User: The target is the cytochrome bc1 complex Rieske iron-sulfur subunit from an Actinomycetes bacterium.

Target sequence: MGITRRYLLRTGWKIGGGMLALLAGWTSWELLRPLTVAGASGKMKLGSPANYKAGTATFVNQGRLWVSNADGHLFALSQKCPHLGCRVPFCESSGRFECPCHGSVFDIAGEWISGPSPRGMDQHPLTVENDVLIVDTSQKINGPDHGAVAFLTDSKGPACAGNG

Starting nanobody: EVQLVESGGGLVQPGGSLRLSCAASDYSFSSFSFGWYRQAPGKGREFVAAISRTGRTLYADSVKGRFTISRDNSKNTVYLQMNSLRAEDTAVYYCAAYPLRGYDNSYWGQGTQVTVSS

Predicted structure:
Amino acid sequence: MGITRRYLLRTGWKIGGGMLALLAGWTSWELLRPLTVAGASGKMKLGSPANYKAGTATFVNQGRLWVSNADGHLFALSQKCPHLGCRVPFCESSGRFECPCHGSVFDIAGEWISGPSPRGMDQHPLTVENDVLIVDTSQKINGPDHGAVAFLTDSKGPACAGNG
Amino acid sequence: EVQLVESGGGLVQPGGSLRLSCAASDYSFSSFSFGWYRQAPGKGREFVAAISRTGRTLYADSVKGRFTISRDNSKNTVYLQMNSLRAEDTAVYYCAAYPLRGYDNSYWGQGTQVTVSS
């Protein structure tokens, strides 16, 4: 009792092709899954709120965001300018966020002061749980209208001179 | 909920003055910032002036030196003093109130008409 050589060759290549298709599908699915999971798990623990002192802005590279403290109120601000998406650094000498691309200026709470930005800096949801600051980078909240200046103060000093 | 009522609008000749008032009904007045906006017929809403909870002010370039925003926390009222009025200042003026976190809902009045014509 033997199986023909032709039957083995025909069935073998069908099995091999089926396994290649399943592997291709599985690898494609796995490539897509990590991207989806990464986007869905944007919550970050940033330590005690007490570590973020009033009048300071701290860059959090992993979240591409600034944590600022305006008169005891904490904000998680996207580094992307609402105008055209340039990265907005904090200027220590003026105490303000100063976009280098088109000159939009924001206070330490991300409120608009001048320039072409249509609104204040966009924000991420920020909560405190058990003395731990938690920021949800998977969500973005549009920054406030031009009339929102609750935390506006005088400039601390000269604007930063140029582009980084 | 904050209720805002503007008043003080009217007809005035070029070069004249008006004082707008914005009365607020909320006990949280001292924690809000306020802004004045205006809208001329057929145009979009334009920022005019803003005042922080601590009294710092910001003005549109078109009104600097002519308009002054102020607030009186004891009367829950924001003022816009408009001097040296010009025809291009003709618009409906709106008062807006902003909570401490700018992504909360803002509150708006119904507006008051200002007309500058000879």
């Amino acid at each position: 009792m033997g199986i023909t050589r032709r039957y083995l060759l025909r069935t073998g290549w069908k099995i091999g092709g089926g396994m290649l298709a399943l592997l291709a599908g599985w690898t494609s699915w796995e490539l897509l899954r990590p991207l989806t999971v990464a986007g869905a798990s944007g919550k970050m623990k940033l330590g005690s709120p007490a570590n973020y002192k009033a009048g300071t802005a701290t860059f959090v590279n992993q979240g591409r965001l600034w944590v600022s403290n305006a008169d005891g109120h904490l904000f998680a601000l996207s580094q992307k300018c609402p105008h055209l998406g340039c990265r907005v650094p904090f200027c220590e000498s003026s105490g303000r966020f100063e976009c280098p691309c088109h000159g939009s200026v924001f206070d330490i709470a991300g409120e608009w002061i001048s320039g072409p930005s249509p609104r204040g800096m966009d924000q991420h949801p920020l909560t405190v749980e058990n003395d731990v600051l938690i920021v949800d980078t998977s969500q973005k909240i549009n920054g406030p209208d031009h009339g929102a200046v609750a935390f506006l103060t005088d400039s601390k000093g000269p604007a930063c001179a140029g582009n980084g | 909920e904050v209720q805002l009522v503007e008043s003080g609008g009217g007809l005035v000749q070029p070069g004249g003055s008006l004082r707008l008032s914005c009365a607020a009904s909320d006990y949280s007045f001292s924690s809000f910032s306020f802004g004045w906006y205006r809208q001329a017929p057929g145009k979009g809403r334009e920022f005019v002036a803003a005042i922080s909870r601590t009294g710092r002010t910001l003005y549109a370039d078109s009104v600097k030196g002519r308009f002054t925003i102020s607030r009186d926390n004891s009367k829950n009222t924001v003022y816009l003093q408009m001097n040296s009025l010009r025809a291009e200042d003709t618009a409906v003026y709106y008062c807006a109130a902003y909570p401490l976190r700018g992504y909360d809902n803002s509150y708006w009045g119904q507006g008051t008409q200002v007309t500058v014509s000879s």

Every structure here is a prediction, and binding is inferred from those structures without any measurement.

With residues numbered sequentially along each chain, what does L100Y/N105Y in the binder's CDR3 do?

Expert: Predicted binding is reduced. Y100 rests against target H73 and F151 just as the leucine does, and position 105 makes no lasting contact in either form. The larger rings find no new partners, while binder R53 loses its contact with target F151. The starting design remains the running best.

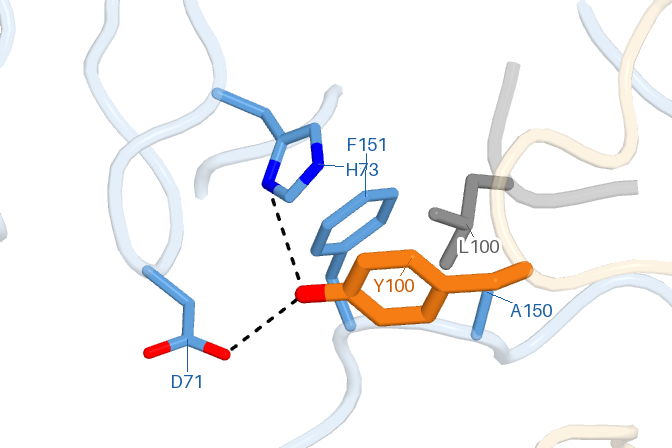
L100Y beside target D71, H73, A150 and F151, with the old side chain gray, the new one orange and target residues blue. Dashes in these pictures mark polar contacts in a single prediction; the discussion ignores those that don't recur across predictions.

User: What about L58S/Y98L/R101Y, spanning CDR2 and CDR3?

Expert: The modelled interaction gets weaker, and the binder takes a different pose. S58 hydrogen-bonds to the backbone of target V149 and A150, giving up leucine's nonpolar contact with W112 and I113. Position 98 moves from target D145, G147 and A148 to F151, and Y101 trades a backbone hydrogen bond to target L74 for packing against P49, L74, V128 and L133. The new contacts apparently do not repay the losses.

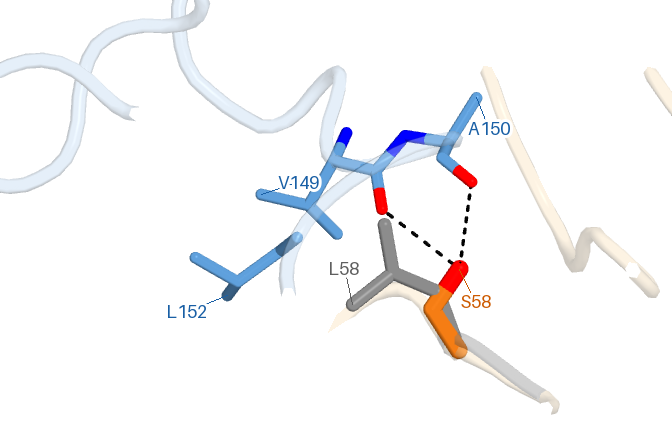
L58S near target V149, A150 and L152, with the old binder laid onto the new pose.

User: How does F34Y/L100D/Y103G fare?

Expert: It is much less likely to bind, by the model. In CDR1, position 34 loses a marginal contact with target G147. D100 leaves target H73 and F151, and G103 has no side chain to reach Q123 and I141. The salt bridge from binder R53 to target D71 also goes. Stripping hydrophobic surface from CDR3 may contribute.

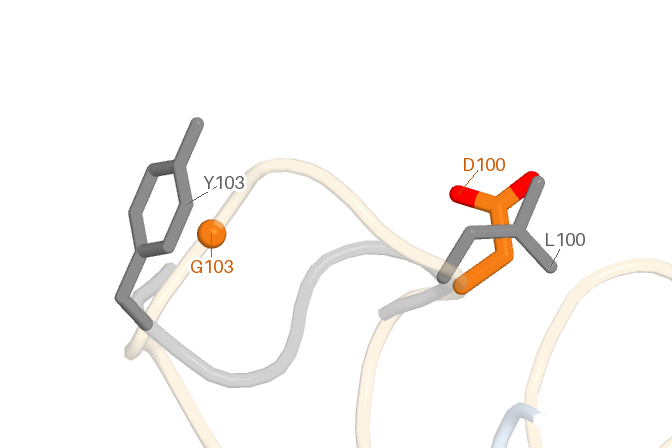
Y103G and L100D, with the old binder laid onto the new pose and no target residue near enough to draw.

User: And Y98R/Y103R, both in CDR3?

Expert: Predicted binding is improved, making this the running best. Of the tyrosine's target partners, R98 keeps only A148. R103 leaves target Q123, stays against I141 and hydrogen-bonds to the N142 backbone, while binder R56 picks up target T153. Arginine's reach and donor groups plausibly suit this loop's backbone, although binder S33 and Y37 lose hydrogen bonds to target V149 and G147.

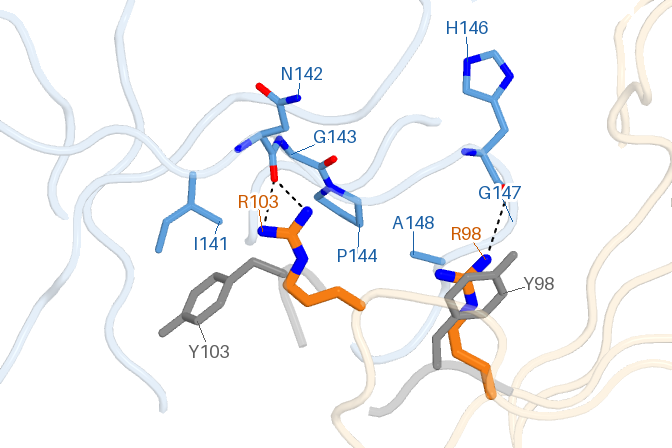
Y98R and Y103R along the target loop from I141 to A148.

User: With those carried forward, what does R98I/R103G do?

Expert: This step is predicted to destabilize the complex. I98 still meets target A148, but G103 only grazes I141 and N142, without the backbone hydrogen bond. The pose shifts, and binder R56 leaves target T153. Lost reach at 103 is a plausible cause, though the step does not isolate it.

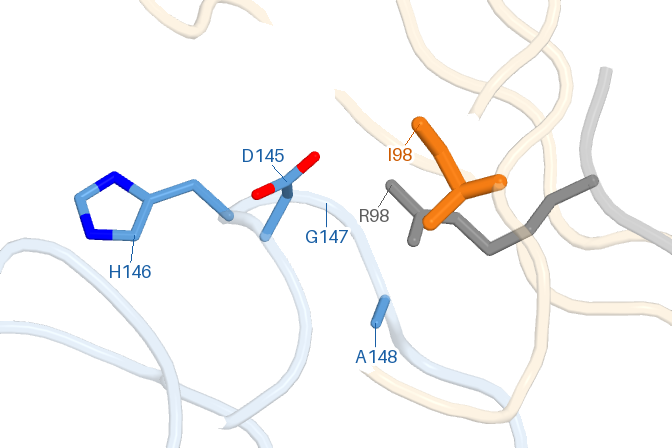
R98I beside target D145, H146, G147 and A148.

User: What happens with S52I/R98A?

Expert: Predicted binding is greatly reduced, and the model cannot place the binder reliably. In the running best, CDR2's S52 lies against target V149 and R98 against A148. A branched isoleucine may crowd the spot that serine fits, but there are no trustworthy new contacts to confirm it.

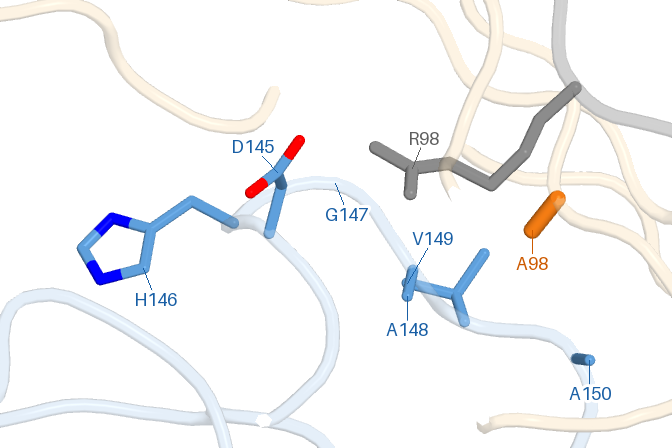
R98A with the target loop from D145 to A150.

User: And S33R/R56S/R101N, a mutation in each CDR?

Expert: The modelled interaction gets far weaker, with no dependable pose. Beforehand, S33 just brushes target V149, R56 lies along L152 and T153 and pairs with D154, and R101 hydrogen-bonds to target H73. Serine at 56 cannot keep that salt bridge, which may be part of the cost.

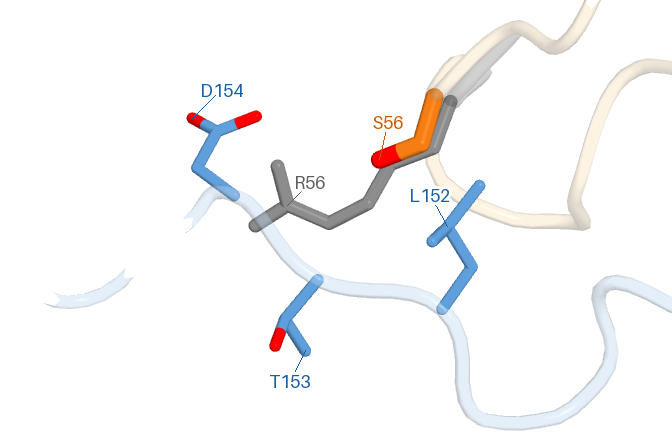
R56S beside target L152, T153 and D154.

User: What does L58M/R101W give?

Expert: By the model, it is far less likely to bind, and no convincing placement emerges. The mutations replace the leucine against target W112 and I113 and the arginine bonded to target H73. A flexible methionine or a bulky indole might fit these sites poorly, but their effects cannot be separated.

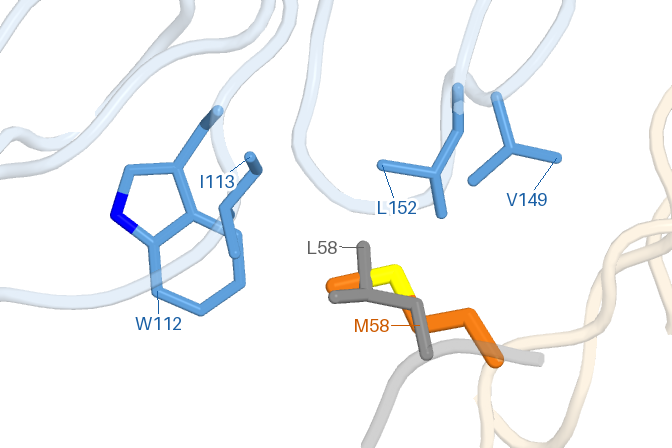
L58M among target W112, I113, V149 and L152.

User: How about T54R/R56K/L100Y?

Expert: This is predicted to stabilize the complex, and it becomes the running best. Where T54 has no regular partner, R54 forms a salt bridge with target D71. K56 drops target T153 but keeps L152 and the bridge to D154, so CDR2 meets both aspartates with positive charge, a likely benefit. The pose shifts, and binder R98 gains a hydrogen bond to the target G147 backbone. Position 100 goes from grazing target A150 to no persistent contact.

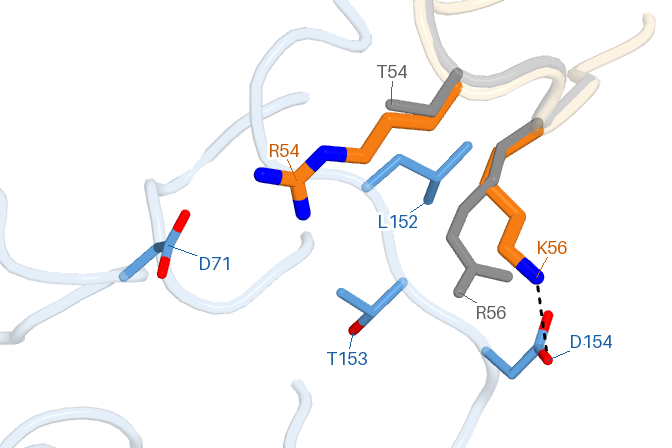
R56K and T54R with target D71, L152, T153 and D154.

User: From there, what does K56L/R101V/R103V do?

Expert: Predicted binding is reduced. L56 lies against target L152 and T153 but cannot pair with D154. V101 scarcely reaches target H73, and V103 loses arginine's hydrogen bonds to the target N142 and G143 backbone. Binder R98 also loses its backbone bonds, although R53 regains target D71. Nonpolar side chains seem poor substitutes for these charged donors.

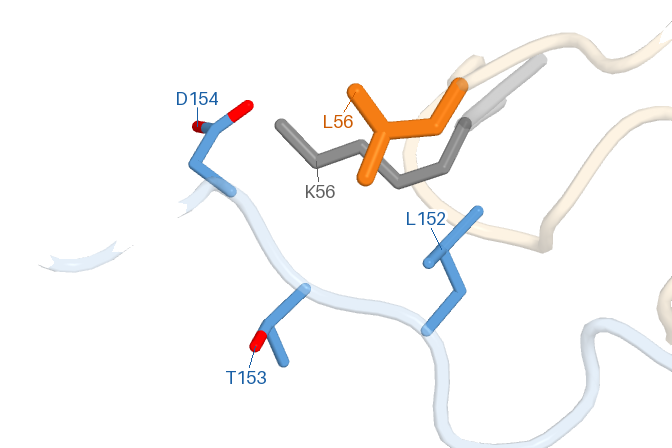
K56L beside target L152, T153 and D154.

User: And S52A/L58V/R103T?

Expert: The modelled interaction gets weaker. A52 preserves the contact with target V149, while the shorter V58 holds W112 and I113 but loses V149. T103 only skims target P144, without the bonds to N142 and G143. Shortening 58 and 103 probably leaves useful partners out of reach.

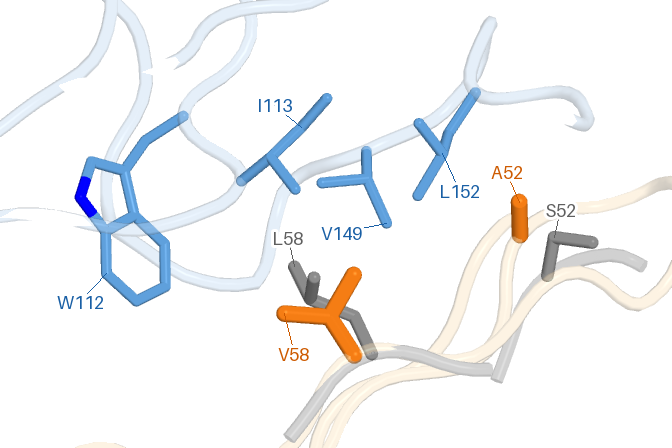
L58V and S52A near target W112, I113, V149 and L152.

User: What comes of S52F/L58F/R98T?

Expert: It is predicted to destabilize the complex severely, leaving the pose uncertain. S52 and L58 both adjoin target V149 in the running best, so phenyl rings at both could overfill that space. Threonine is also probably too short for R98's hydrogen bonds to the target H146 and G147 backbone.

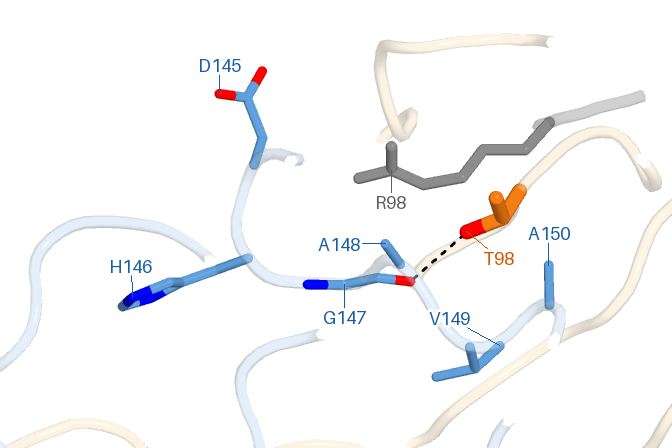
R98T with the target loop from D145 to A150.

User: What about A50L/R54Y, within CDR2?

Expert: Predicted binding is sharply reduced, with no reliable arrangement of the chains. The small A50 sits against target G147 and V149, where leucine may not fit, and tyrosine lacks the charge for R54's salt bridge with target D71. Either could be responsible.

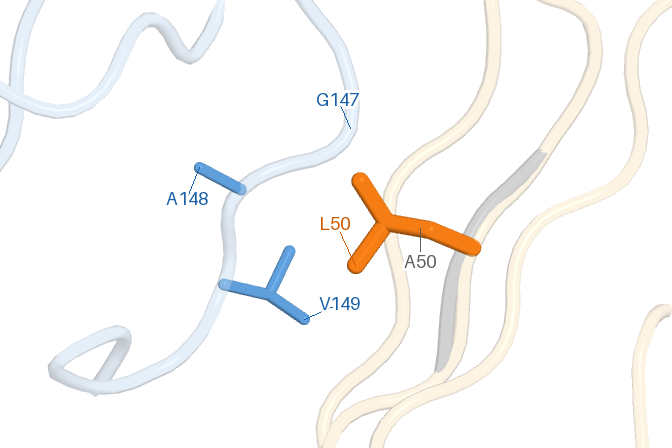
A50L near target G147, A148 and V149, with the variant laid onto the earlier design's pose.

User: How does R98A/R101P/N105Y fare?

Expert: The modelled interaction gets stronger, giving a new running best. A98 lets go of target H146, G147 and A148, but Y105, replacing an unengaged asparagine, lies on G147 and hydrogen-bonds to its backbone. P101 keeps target H73 and adds F151. In the shifted pose, binder R53 and Y100 both bond to target D71, Y100 meets target H73, and binder D104 is no longer near the like charge of target D145. Binder R103 loses its bond to target N142. Proline may help shape CDR3 for this arrangement, but the credit belongs to the set. R98A and N105Y each appear in earlier rejected steps, so context matters.

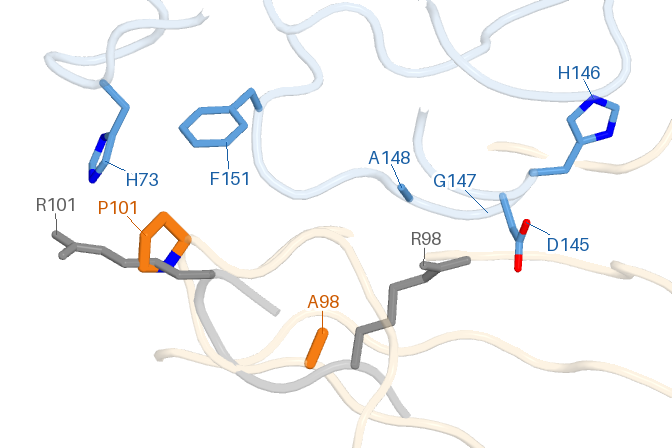
R101P and R98A with target H73, F151 and D145 through A148.

User: On that design, what does K56R/P101G do?

Expert: The model finds it much less likely to bind and settles on no credible pose. Arginine could in principle keep K56's contacts with target L152 and D154, as it does in earlier designs. Suspicion therefore falls more on glycine, which removes the ring against target H73 and F151 and may loosen CDR3.

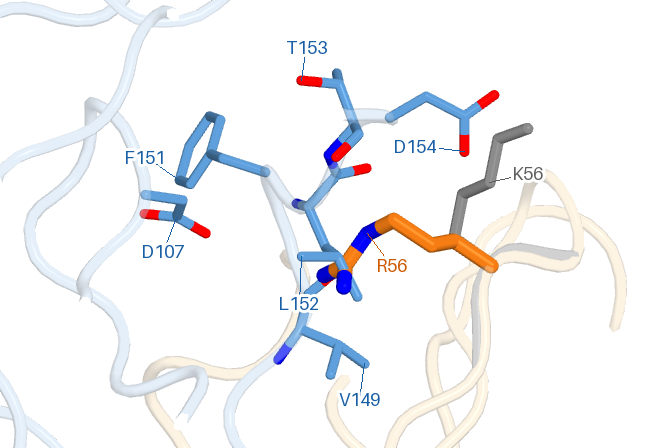
K56R near target F151, L152, T153 and D154, with the variant laid onto the earlier design's pose.

User: And L58M/Y100G?

Expert: Predicted binding is reduced. M58 keeps target W112, I113 and V149 and adds L152. G100, however, only brushes target A150, losing tyrosine's hydrogen bond to D71 and its contacts with H73 and F151. Binder R53 trades its bridge to target D71 for a backbone bond to A150. The losses around 100 look the likelier cause.

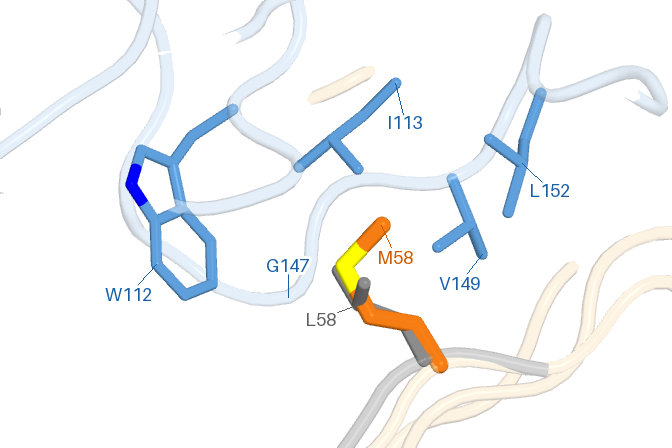
L58M with target W112, I113, G147, V149 and L152.

User: What does A50N/P101L do?

Expert: The pair is predicted to destabilize the complex. N50 retains target G147 and V149 and adds a backbone hydrogen bond to G147. L101 holds target F151 but leaves H73, and binder Y100 loses target D71, H73 and F151. This fits the idea that proline positions its neighbor, although A50N may also contribute.

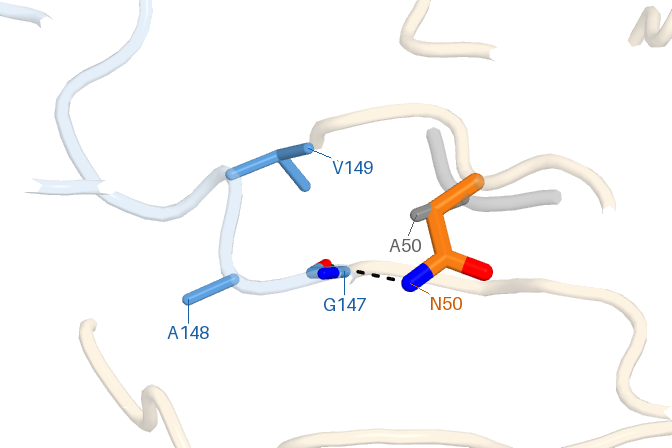
A50N beside target G147, A148 and V149.

User: Which design is best overall, and what does this target want?

Expert: The best carries T54R/R56K/Y98A/L100Y/R101P/Y103R/N105Y, and its predicted binding is greatly improved over the start, with a confidently modelled interface.

Final sequence: EVQLVESGGGLVQPGGSLRLSCAASDYSFSSFSFGWYRQAPGKGREFVAAISRRGKTLYADSVKGRFTISRDNSKNTVYLQMNSLRAEDTAVYYCAAAPYPGRDYSYWGQGTQVTVSS

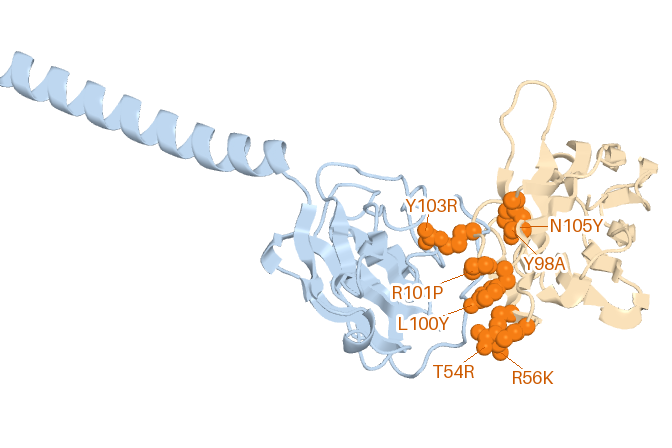
The whole final complex, target pale blue and binder pale orange, with side chains that differ from the start as orange spheres.

The predictions favor a close fit around target W112, I113 and the loop from H146 to V149. On the binder, that means framework aromatics Y37 and F47, small residues at 50 and 52, leucine at 58, and Y105 bonding to the target G147 backbone.

They also favor positive charge in CDR2, with R53 pairing with target D71 and K56 with target D154. Binder R54 is retained, though its salt bridge is not among the final contacts. In CDR3, the rings of Y100 and P101 cover target H73 and F151. The long R103 lies against target F75, E111, P144 and F151 and hydrogen-bonds to Q123 and the A109 backbone.

Because the mutations come in groups, lessons about single positions are inferences. Within that limit, the predictions argue against bulk at binder positions 50 and 52, replacing L58, removing the charge at 56, shortening R103, and putting glycine at 100 or 101.